Scientist: The surface this nanobody covers spans a helix, neighboring strands and loops of a protein kinase domain-containing protein from jawed vertebrates.

The target reads: INLVVRQSLPNIYDGYMHGQFAIVKQCREKTTGLEFAAKFIKKRQSMASSRGVRREEIEREVNILQQIQHPNIVMLHDVYENRTDVVLILELVSGGELFDFLAQKESLSEEEATQFIKQILEGVNYLHARKIAHFDLKPENIMLLDKNTPLPRIKLIDFGLAHKIEAGAEFKNIFGTPEFVGKIIIYKLE

The starting binder reads: DVQLVESGGGLVQPGGSLRLSCAASGFTISDYAMGWFRQAPGKEREFIGAILRVFGTKYYAVSEKGRFTISRDNSKNTLYLQMNSLRPEDTAVYYCAARRREGPLLRRPELYDYWGQGTLVTVSS

A model of the two together, with the target as the first chain:
Amino acid sequence: INLVVRQSLPNIYDGYMHGQFAIVKQCREKTTGLEFAAKFIKKRQSMASSRGVRREEIEREVNILQQIQHPNIVMLHDVYENRTDVVLILELVSGGELFDFLAQKESLSEEEATQFIKQILEGVNYLHARKIAHFDLKPENIMLLDKNTPLPRIKLIDFGLAHKIEAGAEFKNIFGTPEFVGKIIIYKLE
Amino acid sequence: DVQLVESGGGLVQPGGSLRLSCAASGFTISDYAMGWFRQAPGKEREFIGAILRVFGTKYYAVSEKGRFTISRDNSKNTLYLQMNSLRPEDTAVYYCAARRREGPLLRRPELYDYWGQGTLVTVSS
């Protein structure tokens, strides 16, 4: 079954900004009509070039995403390669950034805050149980699947810096709670 | 006319080695993720490992830990499984399979599009 990129959607960037060498477009699977996000990662064309992403870095991102299946983490569906790009076919996450959604609300109940914190922590704990460090957990990488419900589903995105951490390796305590989670609880969300 | 044909099975003594082949026709194996499964009598089909299309990354079931190696020869359109240090519990019918999508869930047989008929491997004295 072949996926066909039907449209370059300029505004897919609204939650899929994955660095200067990647562009995200909405695509549709020809045979099923299902829609996905296609992340085009530009390959480095020569050892001397500083433009593009080295193949082993792209392979690392794919390898990590291949191991993940969790409701609060973006799912990888397929991978393609053409002459200039490696293309990751990802779950379409169209609701925008969580913190932009929260900034538009007049108030946030304790129940709502608890649900969002719970979803973030469930995704983070899943990764940590598998020794996966995201290394780029920031508000821009916490997205909503669909913002048209009272309690939207949260998805962690953008594993471009993620690494699997070997047991017993020297490392800092990188598996603690992300600092921005406390901002949901304590202050108005910024 | 898509077809996968396994060969190379047979009787082997414990501790022995065997190399299975899976010849593909009607499609190009480099366009697919390719996997090996096995099924012992009375048991469900068990994932052995897979080699992915884009990067050639190999994934193995934990139980096979270093004993089995997947490879492919694109010029012969053939997938291989090298099995070393064989044990009686490795006795099974071995199947190769192909799937188009390189998503997760490589262990799920229902996500594979094409299957061979299998080759029997018997490990016994």

How do they meet?

Colleague: All structures and rankings here come from predictions of the interface, and none is backed by experiment. Numbering runs sequentially along each chain, without an antibody scheme. In the binder's CDR2 loop, R53 forms a salt bridge with target D78, V54 lies against the strand, and L52, F55, T57 and Y59 meet the helix. CDR3 residues 101 to 105 cover the area around target Q66, Q69, H77 and D78.

Scientist: What happens with the binder replacements R53K, V54N and G103N?

Colleague: That candidate ranks worse than the start, with no reliable pose. Originally, R53 pairs with target D78, V54 touches target V79, Y80 and E81, and G103 hydrogen-bonds to target H77, backbone to backbone. Disturbing any of these could be responsible.

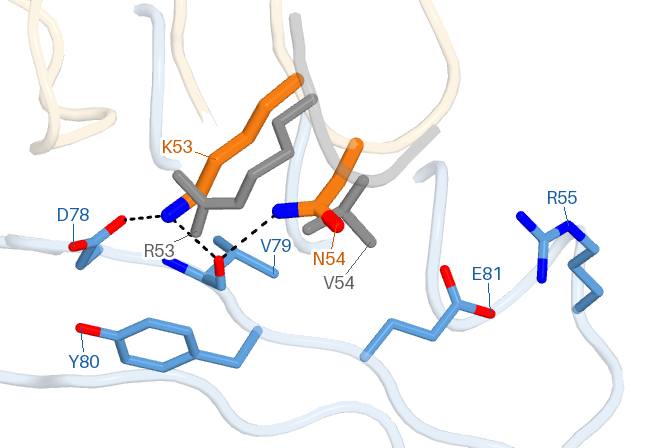
V54N and R53K near target D78, V79 and Y80, with old side chains gray, new ones orange and target residues blue. In every panel, a dashed line is a polar contact in that particular model; some don't hold up in repeat predictions, and the text doesn't count them.

Scientist: And R53I alone?

Colleague: It ranks worse and cannot be placed confidently. Isoleucine's side chain can supply neither arginine's salt bridge to target D78 nor its hydrogen bond to the target V79 backbone, which probably explains the drop.

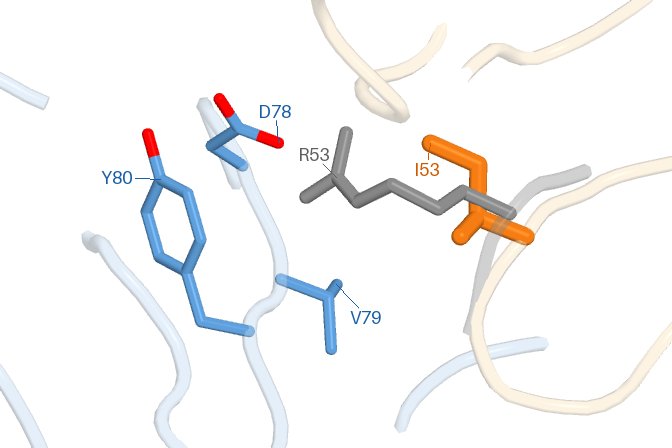
R53I beside target D78, V79 and Y80.

Scientist: What about E102S with L111R, in CDR3?

Colleague: The pair ranks worse, and its placement is uncertain. E102 hydrogen-bonds through its backbone to target Q66 and D78, while L111 has no steady contact. Serine has the same backbone atoms, so those bonds offer no simple explanation.

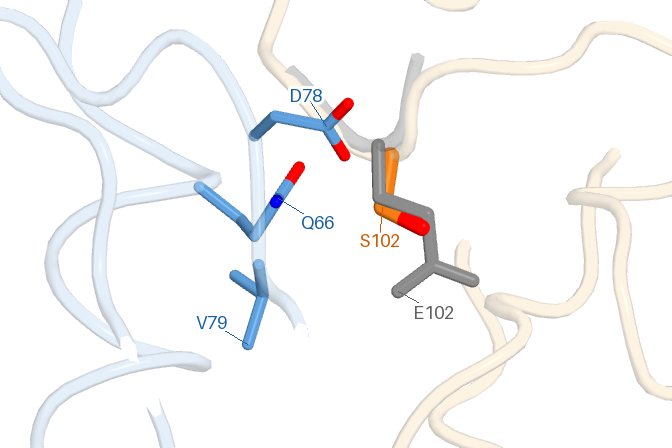
E102S near target Q66, D78 and V79.

Scientist: How do E102Q and L106I fare?

Colleague: They rank better, giving a new running best. Q102 keeps the backbone bond to target D78, loses the one to Q66 and rests against V79. Binder residue 106 stops grazing target Q66, and V54 loses a backbone bond to target R55. Removing a negative charge beside the acidic D78 may help, but neither replacement is tested alone.

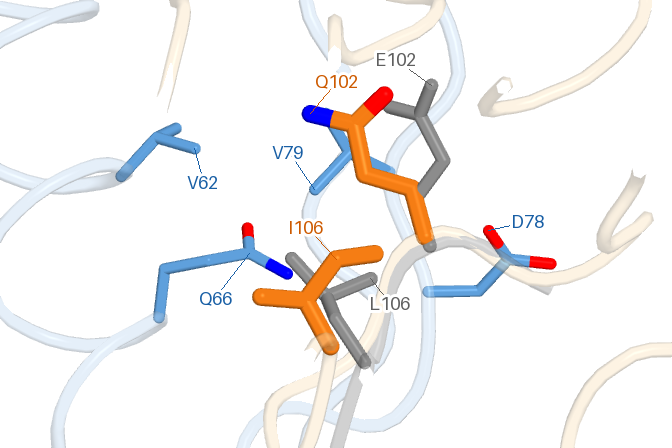
E102Q and L106I with target V62, Q66, D78 and V79.

Scientist: From there, what do T57H and Q102S do?

Colleague: They rank far worse, with no dependable pose. In the running best, T57 hydrogen-bonds to target N63 and Q102 touches target V79. Histidine may fit poorly against the helix, or serine may be too short to pack.

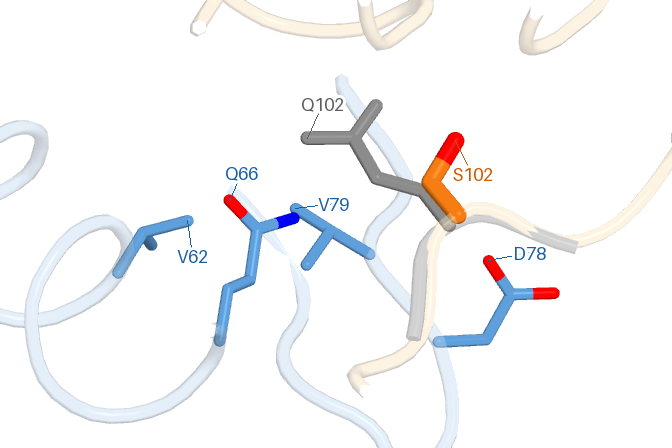
Q102S near target Q66, D78 and V79.

Scientist: And Y59S with Q102L?

Colleague: This candidate also ranks far worse, and its position is unresolved. Serine removes the ring lying against target Q66, while leucine removes the polar amide near target V79. Either loss might matter.

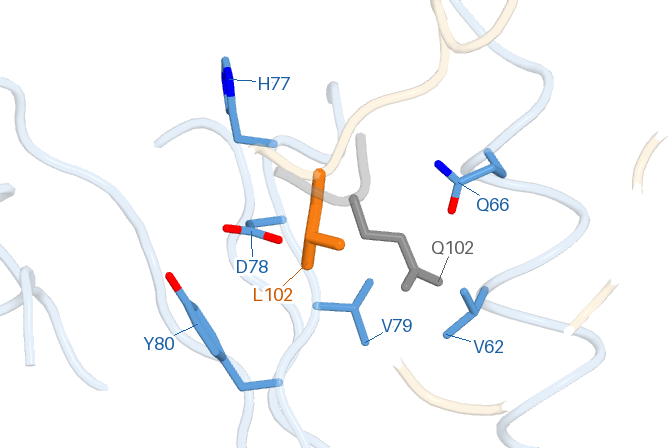
Q102L, laid onto the earlier design's pose, near target Q66, D78 and V79.

Scientist: What about A33N in CDR1, together with I106L and L111K?

Colleague: The combination ranks better and is carried forward. The restored L106 brushes target Q66, but binder positions 33 and 111 have no steady contact before or after. The contacts don't explain the gain.

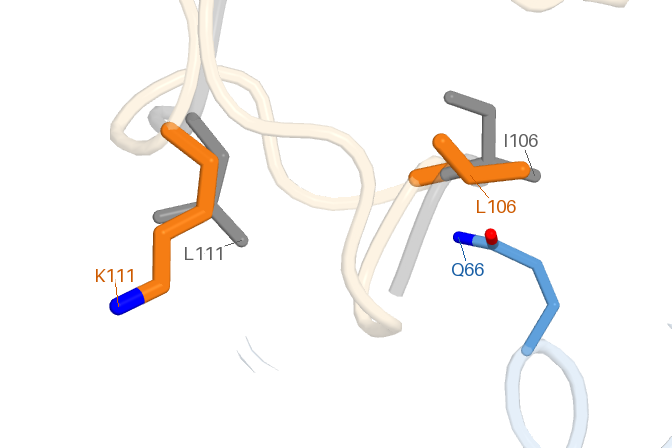
I106L and L111K with target Q66.

Scientist: How does Q102H with R108E compare?

Colleague: It ranks far worse. Binder residue 102 trades its backbone bond to target D78 for a hydrogen bond to Q66, while touching D78 and V79, and binder L106 settles against Q66. Position 108 makes no steady contact either way. The lost bond or the charge reversal may outweigh the added contacts.

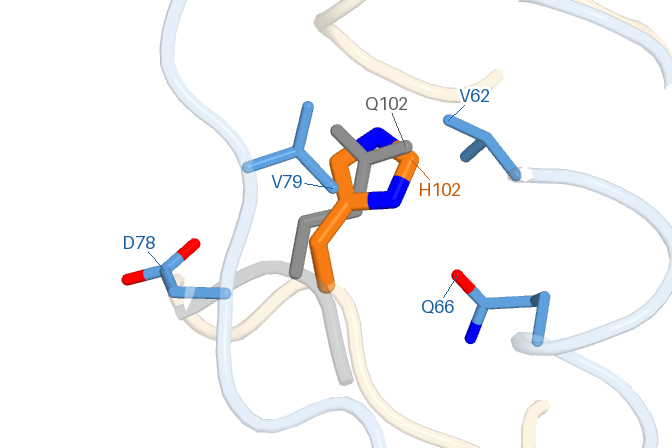
Q102H among target V62, Q66, D78 and V79.

Scientist: What comes of Q102E, G103T and K111L?

Colleague: They rank far worse, leaving no trustworthy pose. Two restore starting residues, including the negative charge near target D78. G103, whose backbone bonds to target Q66 in the running best, gains a branched side chain that may restrict the loop.

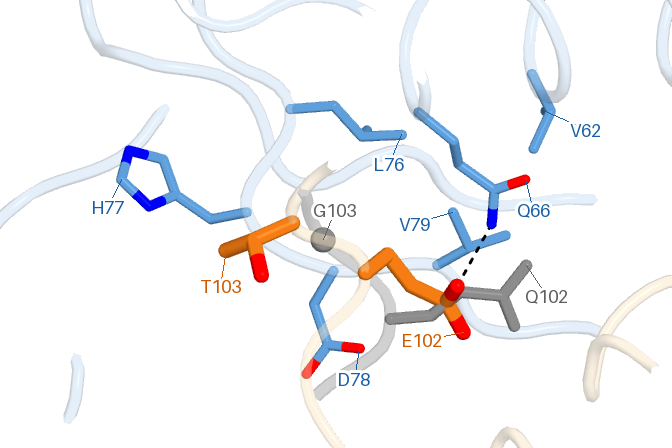
Q102E and G103T near target Q66, H77 and D78.

Scientist: And L105G by itself?

Colleague: It ranks better and becomes the running best. Leucine's contact with target Q69 disappears, and binder P104 leaves target M75. Binder R101 exchanges its salt bridge with target E29 for a hydrogen bond to the target H77 backbone, while T57 gains one to target E59. Glycine plausibly lets CDR3 settle differently, favoring these polar contacts.

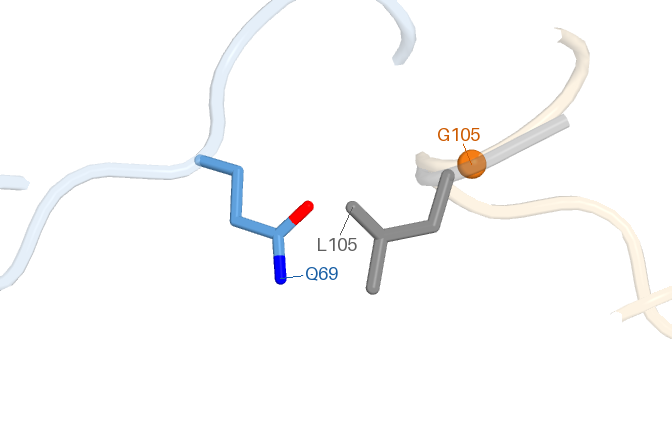
L105G beside target Q69.

Scientist: What do V54I, G103L and L106F give?

Colleague: A far worse ranking, without a reliable placement. Beforehand, V54 touches target V79, G103 bonds to target Q66 and L106 just reaches that same glutamine. All three replacements add bulk, so crowding is a reasonable guess.

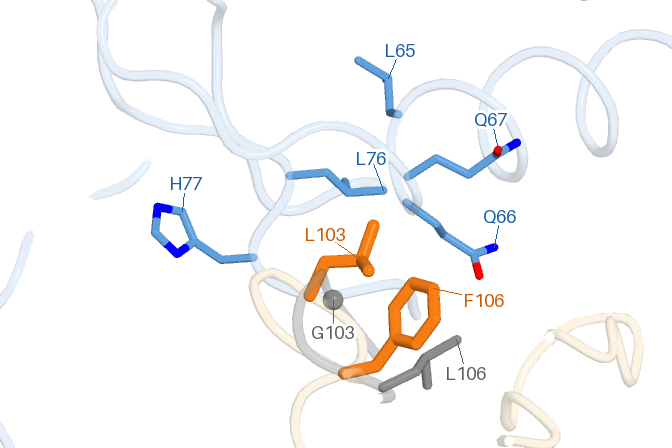
G103L and L106F near target Q66, L76 and H77.

Scientist: How about R53T, Y59F and R101G?

Colleague: That candidate ranks far worse, and its pose is uncertain. It removes two arginines, one engaging target D78 and V79, the other H77 and D78. Phenylalanine retains the ring that lies against target Q66 and Q67, so the arginines are the likelier cause, though the effects aren't separated.

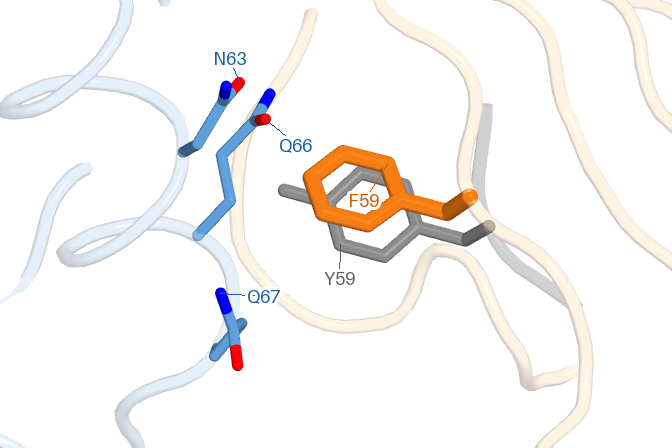
Y59F beside target N63, Q66 and Q67.

Scientist: And T57Y with R101Y?

Colleague: Together they rank far worse. Y57 still touches target N63 but lacks threonine's hydrogen bonds to it and E59. Y101 bonds to target E29 in place of H77, and binder P104 gains contact with target M75 and L76. The extra packing apparently cannot make up for the original hydrogen bonds.

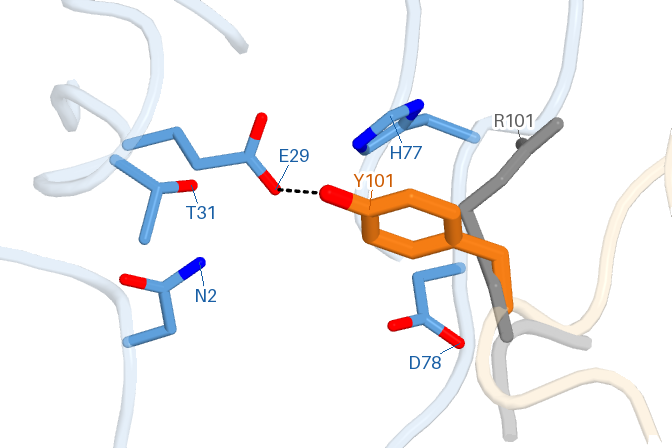
R101Y near target E29, H77 and D78.

Scientist: Where do Q102H, G103V and R107E land?

Colleague: They rank far worse, with no settled placement. In the running best, the backbones of Q102 and G103 bond to target D78 and Q66 respectively, while R107 has no lasting contact. A ring followed by a branched side chain may distort this stretch of CDR3, though the charge reversal could also contribute.

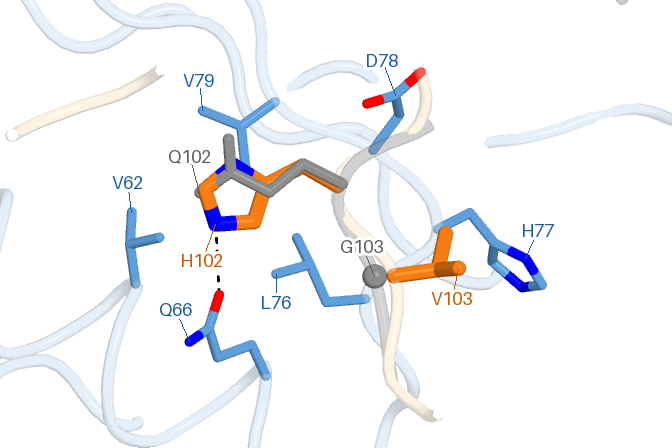
Q102H and G103V near target Q66, H77, D78 and V79.

Scientist: What does R100K do?

Colleague: It ranks about level, so the running best keeps arginine. R100 only skims target D78 and Y80, and lysine makes no steady contact, though binder P104 picks up target L76. Keeping the charge at a peripheral position probably changes little.

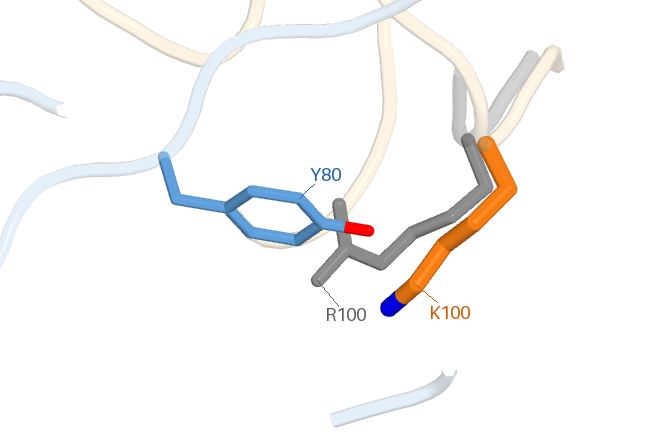
R100K beside target Y80.

Scientist: And P104N?

Colleague: This replacement ranks worse. Proline rests against target Q69, whereas asparagine touches target M75 and forms a backbone-to-backbone hydrogen bond with L76. Meanwhile, binder Y59 loses its packing against target Q66, and binder R101 regains its salt bridge with target E29 but loses its bond to the H77 backbone. Proline's rigid ring may hold the loop in a shape that suits the wider interface.

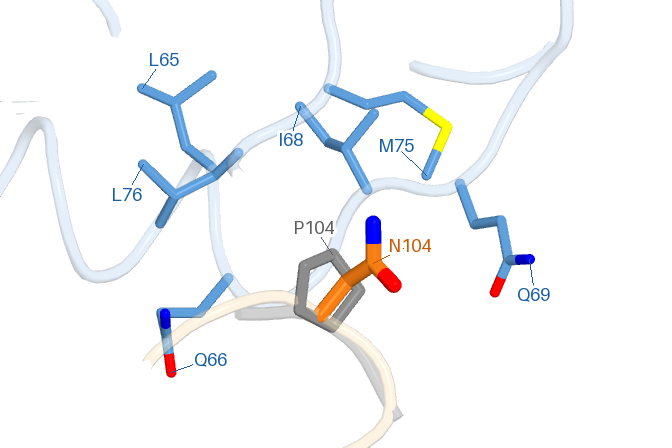
P104N among target Q66, Q69, M75 and L76.

Scientist: How does R53H with Q102G fare?

Colleague: The candidate ranks far worse and has no convincing pose. Histidine is shorter than arginine and usually neutral, so it is unlikely to sustain the salt bridge with target D78. Glycine removes the side chain resting against target V79 and may loosen the loop. Either replacement, or both, could account for the result.

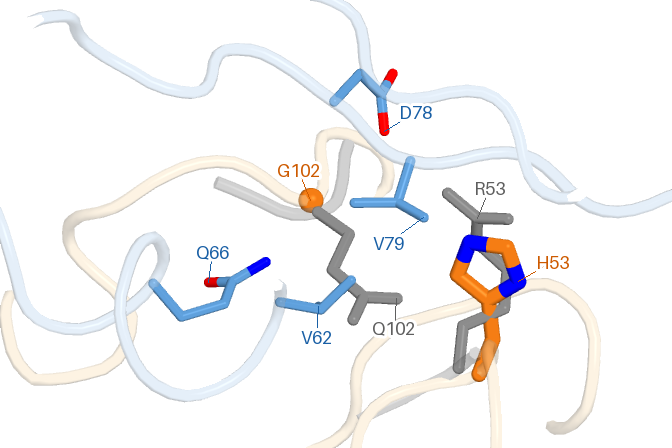
Q102G and R53H near target Q66, D78 and V79.

Scientist: Which design is best overall?

Colleague: The one carrying A33N, E102Q, L105G and L111K, with position 106 back at its starting leucine. It ranks far better than the start, and its interface is predicted with confidence.

Its sequence reads: DVQLVESGGGLVQPGGSLRLSCAASGFTISDYNMGWFRQAPGKEREFIGAILRVFGTKYYAVSEKGRFTISRDNSKNTLYLQMNSLRPEDTAVYYCAARRRQGPGLRRPEKYDYWGQGTLVTVSS

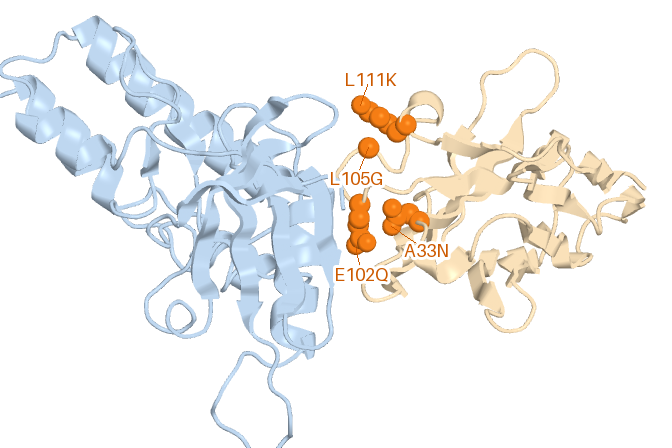
The whole final complex, with the target pale blue, the binder pale orange and side chains that differ from the start as orange spheres.

Scientist: So what does this target want from a binder?

Colleague: Along the target strand from H77 to V79, the predictions favor positive or neutral polar partners. The clearest case is arginine at binder position 53, which pairs with target D78 and bonds to the V79 backbone. They also favor arginine at 101 against target H77 and glutamine at 102 against D78 and V79, though those positions only change alongside others.

Against the helix, the favored design uses a small hydrogen-bonding threonine at 57 and an aromatic ring at 59. Binder L52 and F55 add hydrophobic packing there, although neither is ever replaced, and the compact V54 covers target V79.

In CDR3, the predictions favor glycine, proline and glycine at 103 to 105, probably for the loop shape they allow. They disfavor candidates that remove R53 or P104, put a ring at 57, give 103 a side chain or add negative charge to CDR3, with the last three seen only in combinations. New local contacts are a poor guide if they cost the hydrogen bonds to target H77 and D78.